Interviewer: The target is Guanine nucleotide-releasing factor 2 (C3G) from Drosophila melanogaster: KSLEIAEQMTLLDAELFTKIEIPEVLLFAKDQCEEKSPNLNKFTEHFNKMSYWARSKILRLQDAKEREKHVNKFIKIMKHLRKMNNYNSYLALLSALDSGPIRRLEWQKGITEEVRSFCALIDSSSSFRAYRQALAETNPPCIPYIGLILQDLTFVHVGNQDYLSKGVINFSKRWQQYNIIDNMKRFKKCAYPFRRNERIIRFFDNFKDFMGEEEMWQISEKIKPR

The starting minibinder, 93 residues long, is: SEAEYAKLILKFLLWIAKLLIRTAREKAEKGDLESAIHLLEMAIEWAKVALNNAEKALEELGDPEAKELIREAEELIKEAEKLIEELKREKEK

Predicted starting complex, target first:
Amino acid sequence: KSLEIAEQMTLLDAELFTKIEIPEVLLFAKDQCEEKSPNLNKFTEHFNKMSYWARSKILRLQDAKEREKHVNKFIKIMKHLRKMNNYNSYLALLSALDSGPIRRLEWQKGITEEVRSFCALIDSSSSFRAYRQALAETNPPCIPYIGLILQDLTFVHVGNQDYLSKGVINFSKRWQQYNIIDNMKRFKKCAYPFRRNERIIRFFDNFKDFMGEEEMWQISEKIKPR
Amino acid sequence: SEAEYAKLILKFLLWIAKLLIRTAREKAEKGDLESAIHLLEMAIEWAKVALNNAEKALEELGDPEAKELIREAEELIKEAEKLIEELKREKEK
């Protein structure tokens, strides 16, 4: 069931997210040295594994109808993830559905339209404006998109003040650091009220069963030759 | 007010500096001296920003809490510098 799958994905995300130490995030923003941010690395690796796992689940299916059923299942899961404020898993699955090997396959118009609609939330062309607005309205529990947190903190760390941001009316980069870290602290504290389902967790198998990028492209091109 | 925001930022900067020092001590205990020194250097950076802003706030506002924040920042910087020297000597052994 899509709701239960979303809940269990969110529990796994939350376990890794709460382990991230604030010094790890600040250190990564300064140095981008993965050796010194192990819990952060595990969280970002989990994001990538989930995305590749989803792509593999779709591409391994020989029958086009079965592939469509799985894509529709992931779309339902994503809708649940959005409602429970798990932006990180939402984006991991969206990245899978919008990936080159998947997107280039011919899908029903309804599927294409839904994926395009989901992409609007994370449109980067206006500094993630839609996402930032959604996050600002979000109450805990929430798992935010870690990539943007890291990007924002990196910008503050660079310390290069040659440009005052046009969309930022004031001001001090330290105030932005405070707000980012304070929100992260708030979200780390608030637990989701879901119970572990070991059958579903074992089915995920830590999202480690996935194909490499080259193999996915080969399968995609076999399904739909150029 | 601007005084309230300034104190909030000063306390935040010092909170980060304290966290970095604590984390550095944990890394040093596990033998990771390079990471510990790096974290301490970061702690000094954050504490110095706090110190400079607290000195300015005290001069402009006369706020007695700013005096305590200045003392706290100076203590954190001294603590971190001492630890860096100790760890560098240990690393060279």

Where do they meet?

Designer: The binder's first helix lies against target Trp175, Tyr178, Ile181, Ile22 and Pro23. Its second helix covers target Leu26, Leu27 and Lys30. These structures are computed rather than measured, so every effect on binding is a prediction too.

Interviewer: The first trial is T23N/W46M, with a mutation in each helix. How does it fare?

Designer: It ranks lower than the start. Binder Thr23 originally touches target Pro23, while binder Trp46 rests against target Leu26 and Gln177. The variant has no reliable placement, so its contacts are unknown. Losing the broad indole ring may matter, but the mutations are not separated.

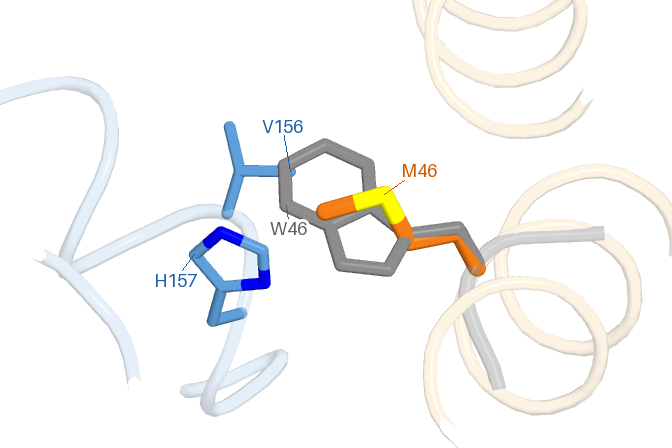
W46M near target Val156 and His157, with the old binder laid onto the new pose, the old side chain gray, the new one orange and target residues blue. Throughout, dashed lines are the polar contacts of just the one model drawn; the text counts only contacts that most of the models share.

Interviewer: What about L39M/W46I, both in the second helix?

Designer: The predicted effect is negative, so the start remains the running best. Binder Leu39 only grazes target Leu27 beforehand, and the variant's position is again uncertain. Both trials remove binder Trp46, suggesting that its ring helps seat the binder.

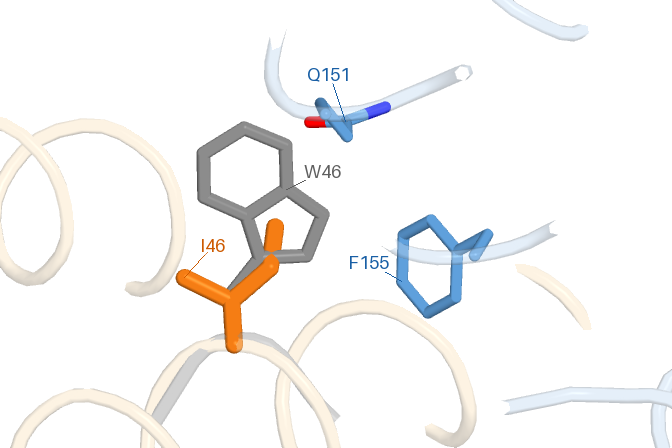
W46I near target Gln151 and Phe155, with the old binder laid onto the new pose.

Interviewer: And T23Y/L39I?

Designer: It ranks far higher and becomes the running best. Where threonine meets only target Pro23, binder Tyr23 also reaches target Glu21, Glu24 and Leu27, and hydrogen-bonds to the Lys36 backbone. Binder Ile39 settles against target Leu27. The ring plausibly fills unused space, though the credit belongs to the pair.

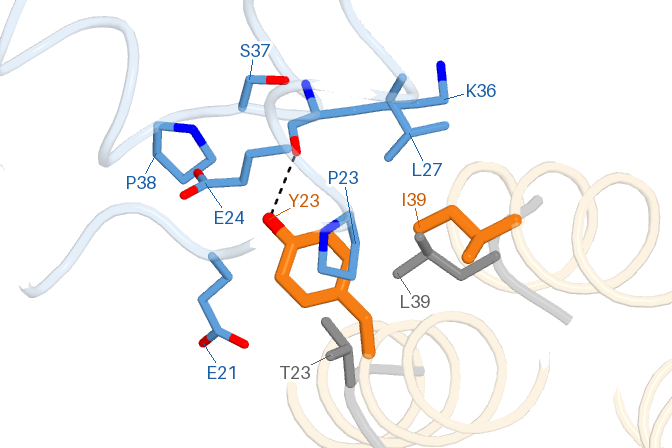
T23Y/L39I with target Glu21, Pro23, Glu24, Leu27 and Lys36.

Interviewer: How does L8W/K48I/V49Y compare?

Designer: This one ranks far lower. In the first helix, binder Trp8 keeps leucine's contacts with target Trp175 and Tyr178. In the second, Ile48 loses lysine's faint touch on target Tyr163. Binder Tyr49 trades valine's contact with target Ile169 for Arg174 and a hydrogen bond to Asp162. The added bulk may shift the binder, since distant contacts with target Pro23 and Glu24 are also lost.

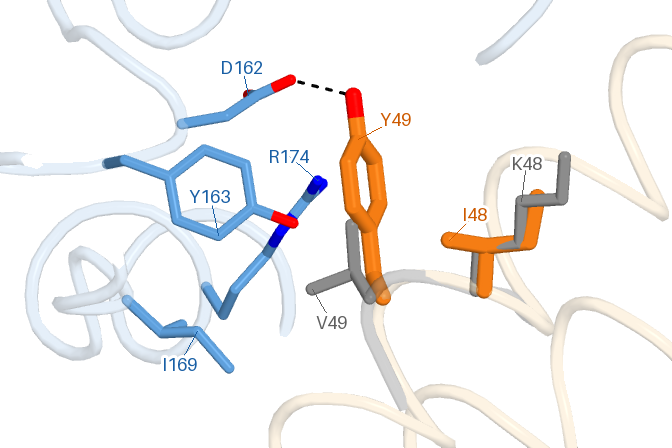
V49Y/K48I with target Asp162, Tyr163, Ile169 and Arg174.

Interviewer: What does F12Y/Y23F/V49Q do?

Designer: The predicted effect is neutral, and nothing carries forward. Binder Tyr12 loses phenylalanine's contact with target Ile181, while binder Gln49 adds a hydrogen bond to target Arg174. Binder Phe23 covers the same surface as tyrosine without the backbone hydrogen bond. The ring may matter more than its hydroxyl, although the other mutations could mask a loss.

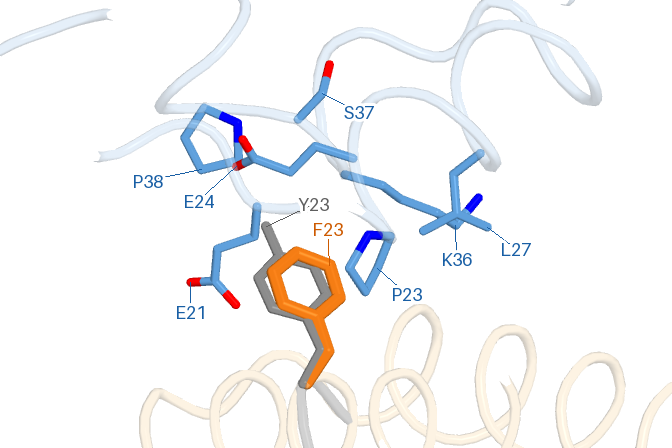
Y23F with target Glu21, Pro23, Glu24, Leu27 and Lys36.

Interviewer: Where does L19M/V49D/N53V land?

Designer: About level with the running best, which stays. Binder Met19 keeps leucine's contact with target Pro23 but lets go of Ile22. Binder Asp49 leaves target Ile169 and forms a salt bridge with Arg174, perhaps offset by repulsion from target Asp162. Binder Val53 touches target Ile169 and Phe171, as asparagine does.

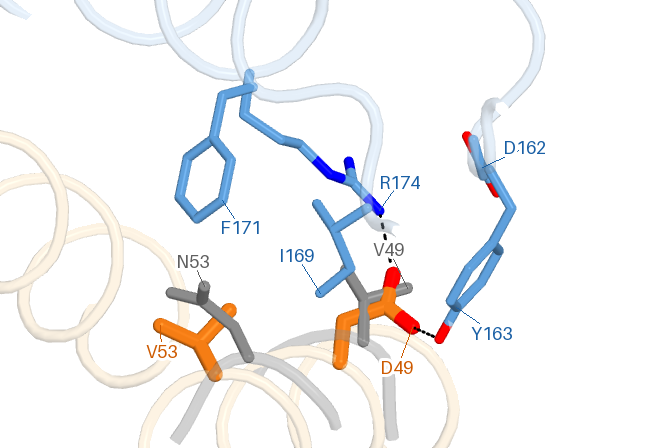
V49D/N53V with target Asp162, Tyr163, Ile169, Phe171 and Arg174.

Interviewer: And H38E/V49I/N52E, along the second helix?

Designer: The predicted effect is positive, and all three carry forward. Binder Glu38 exchanges histidine's hydrogen bond to target Asp31 for a salt bridge with Lys36. Binder Ile49 retains target Ile169 and extends to Asp162, while binder Glu52 preserves asparagine's hydrogen bond to target Tyr163. Charge pairing and fuller packing could both contribute.

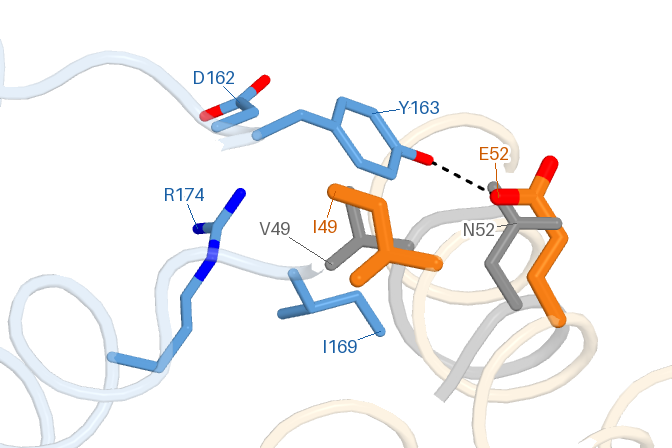
V49I/N52E with target Asp162, Tyr163, Ile169 and Arg174.

Interviewer: What happens with L13D/M42T?

Designer: It ranks lower. Binder Asp13 adds a salt bridge to target Arg174, which leucine simply leans against. Binder Thr42 keeps methionine's contact with target Leu27 and hydrogen-bonds to Lys30, but binder Trp46 loses target Leu26. Polar groups must shed water to enter an interface, and these bonds may not repay that cost.

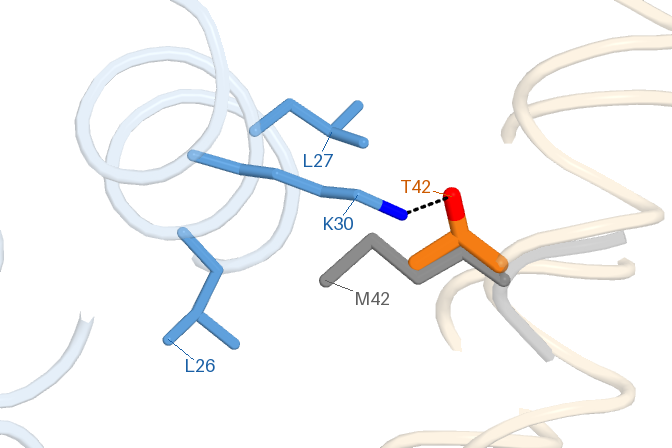
M42T with target Leu26, Leu27 and Lys30.

Interviewer: What about F12Y alone, in the first helix?

Designer: Its predicted effect is negative. Either ring at binder position 12 lies against target Gln177, Tyr178 and Ile181, so those contacts do not explain the result. The hydroxyl may be awkward to bury, a cost that the accompanying mutations could have offset in the earlier trial.

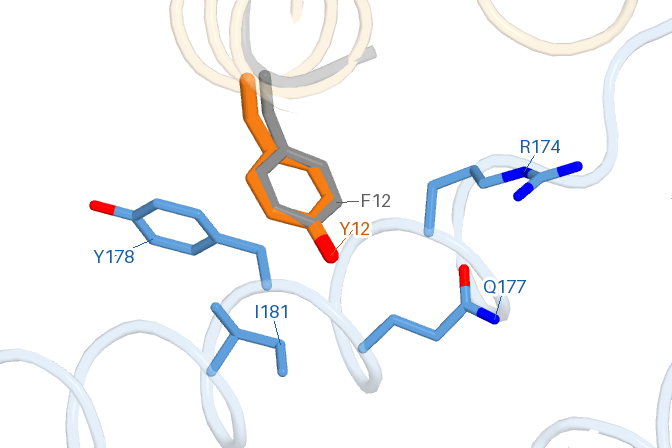
F12Y with target Arg174, Gln177, Tyr178 and Ile181.

Interviewer: How does I39F/M42Y fare?

Designer: The ranking is essentially unchanged, and neither is kept. Both original side chains touch only target Leu27. Binder Phe39 adds target Pro23 and Lys36, and binder Tyr42 adds target Leu26 and Lys30. However, binder Phe12 and Trp15 lose target Ile181, so gains on one helix may cancel against losses on the other.

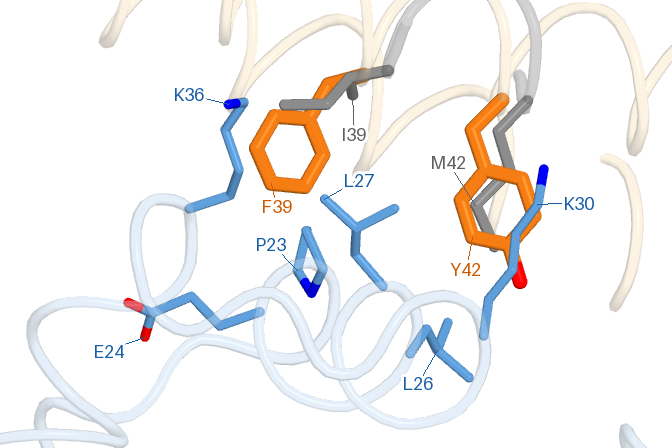
M42Y/I39F with target Pro23, Leu26, Leu27, Lys30 and Lys36.

Interviewer: And M42F/N53I?

Designer: That pair ranks higher and becomes the running best. Binder Phe42 spans target Leu26, Leu27 and Lys30, where methionine reaches only Leu27. Binder Ile53 meets target Phe171 as well as Ile169, asparagine's sole partner in the preceding best. Both put nonpolar surface against largely nonpolar patches, a likely benefit, though neither is tested alone.

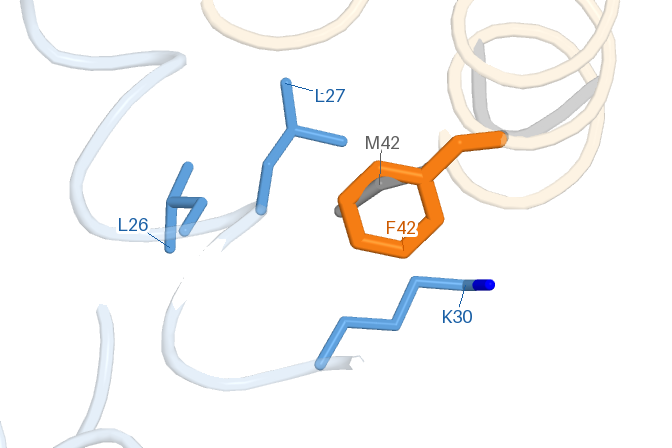
M42F with target Leu26, Leu27 and Lys30.

Interviewer: What comes of L13E/I53W?

Designer: It ranks about the same and is not retained. Binder Glu13 replaces leucine's packing against target Arg174 with a salt bridge. Binder Trp53 keeps target Ile169 and Phe171 and also reaches Arg174. Elsewhere, binder Leu8 loses target Trp175, so the extra bulk and charge seem mainly to redistribute contacts.

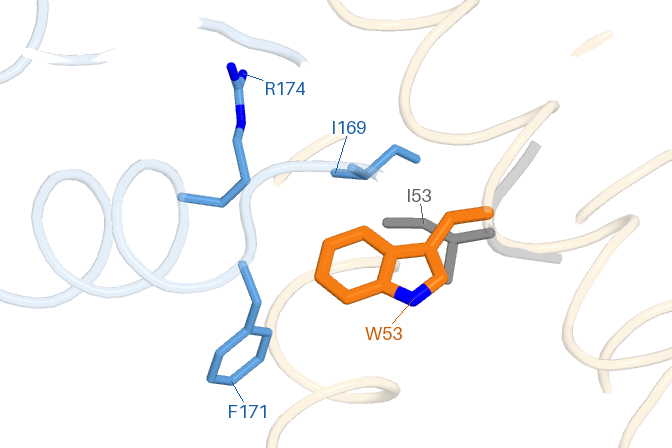
I53W with target Ile169, Phe171 and Arg174.

Interviewer: How about F12M/I53L?

Designer: Here the predicted effect is negative. Binder Met12 holds target Tyr178 but gives up Gln177 and Ile181, whereas binder Leu53 keeps isoleucine's partners. That points toward the missing phenyl ring, whose rigid face a flexible methionine may not replace, but the pairing leaves the cause unproven.

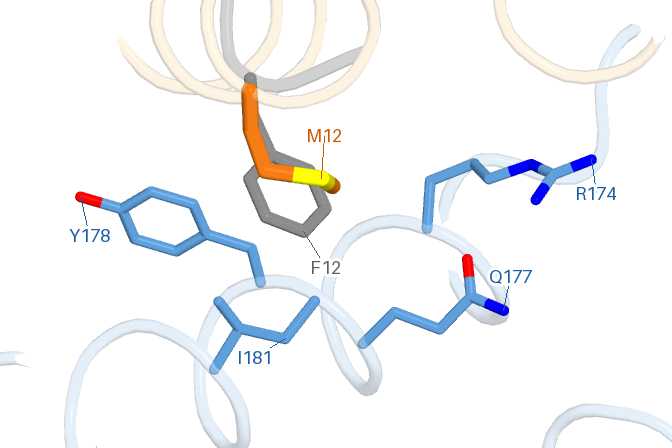
F12M with target Arg174, Gln177, Tyr178 and Ile181.

Interviewer: What is the effect of W15E/Y23R/S35Y?

Designer: It is predicted to be neutral, so the running best stays. Binder Glu15 swaps tryptophan's packing against target Ile181 and Lys185 for a salt bridge to that lysine. Binder Arg23 loses target Leu27 but pairs with Glu21 and Glu24, keeping the hydrogen bond to the Lys36 backbone. Binder Tyr35 stays against target Lys36, like serine, and adds a hydrogen bond to Asp31. The new polar interactions may balance the lost packing.

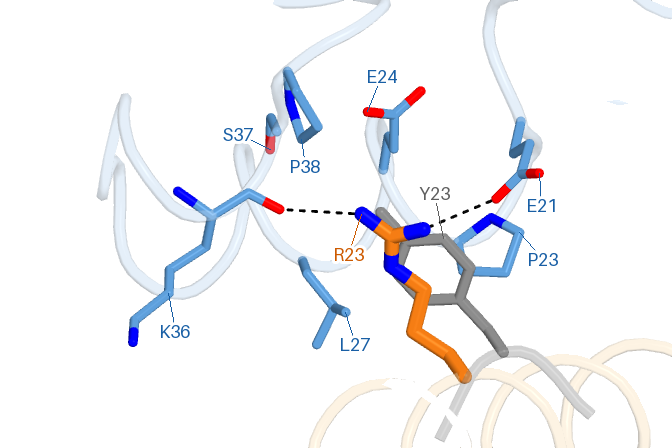
Y23R with target Glu21, Pro23, Glu24, Leu27 and Lys36.

Interviewer: Which design is best overall?

Designer: The one carrying T23Y/H38E/L39I/M42F/V49I/N52E/N53I, which ranks far higher than the start and has a confidently predicted interface. Its sequence is: SEAEYAKLILKFLLWIAKLLIRYAREKAEKGDLESAIEILEFAIEWAKIALEIAEKALEELGDPEAKELIREAEELIKEAEKLIEELKREKEK

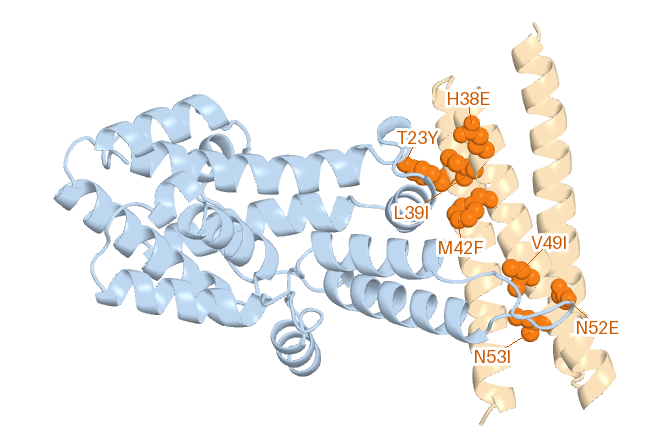
The whole final complex, with the target pale blue, the binder pale orange and side chains that differ from the start as orange spheres.

Interviewer: What does this target want from a binder?

Designer: The predictions favor broad nonpolar contact across both helices. On the binder's first helix, that means Phe12 against target Gln177, Tyr178 and Ile181, and a large side chain at binder position 23 over target Pro23. Tyrosine there, together with binder Ile39, gives the largest predicted gain, while phenylalanine and arginine are tolerated in combinations.

On the second helix, they favor binder Phe42 and Trp46 around target Leu26, and medium-sized hydrophobic residues, binder Ile49 and Ile53, around target Ile169. Binder Glu38 and Glu52 supply polar partners for target Lys36 and Tyr163. Most of these preferences rest on grouped mutations.

The predictions argue against tyrosine or methionine at binder position 12, against replacing binder Trp46 with smaller side chains, and against the combinations L8W/K48I/V49Y and L13D/M42T. An added salt bridge or hydrogen bond does not ensure a higher ranking, especially when nonpolar packing is given up to make it.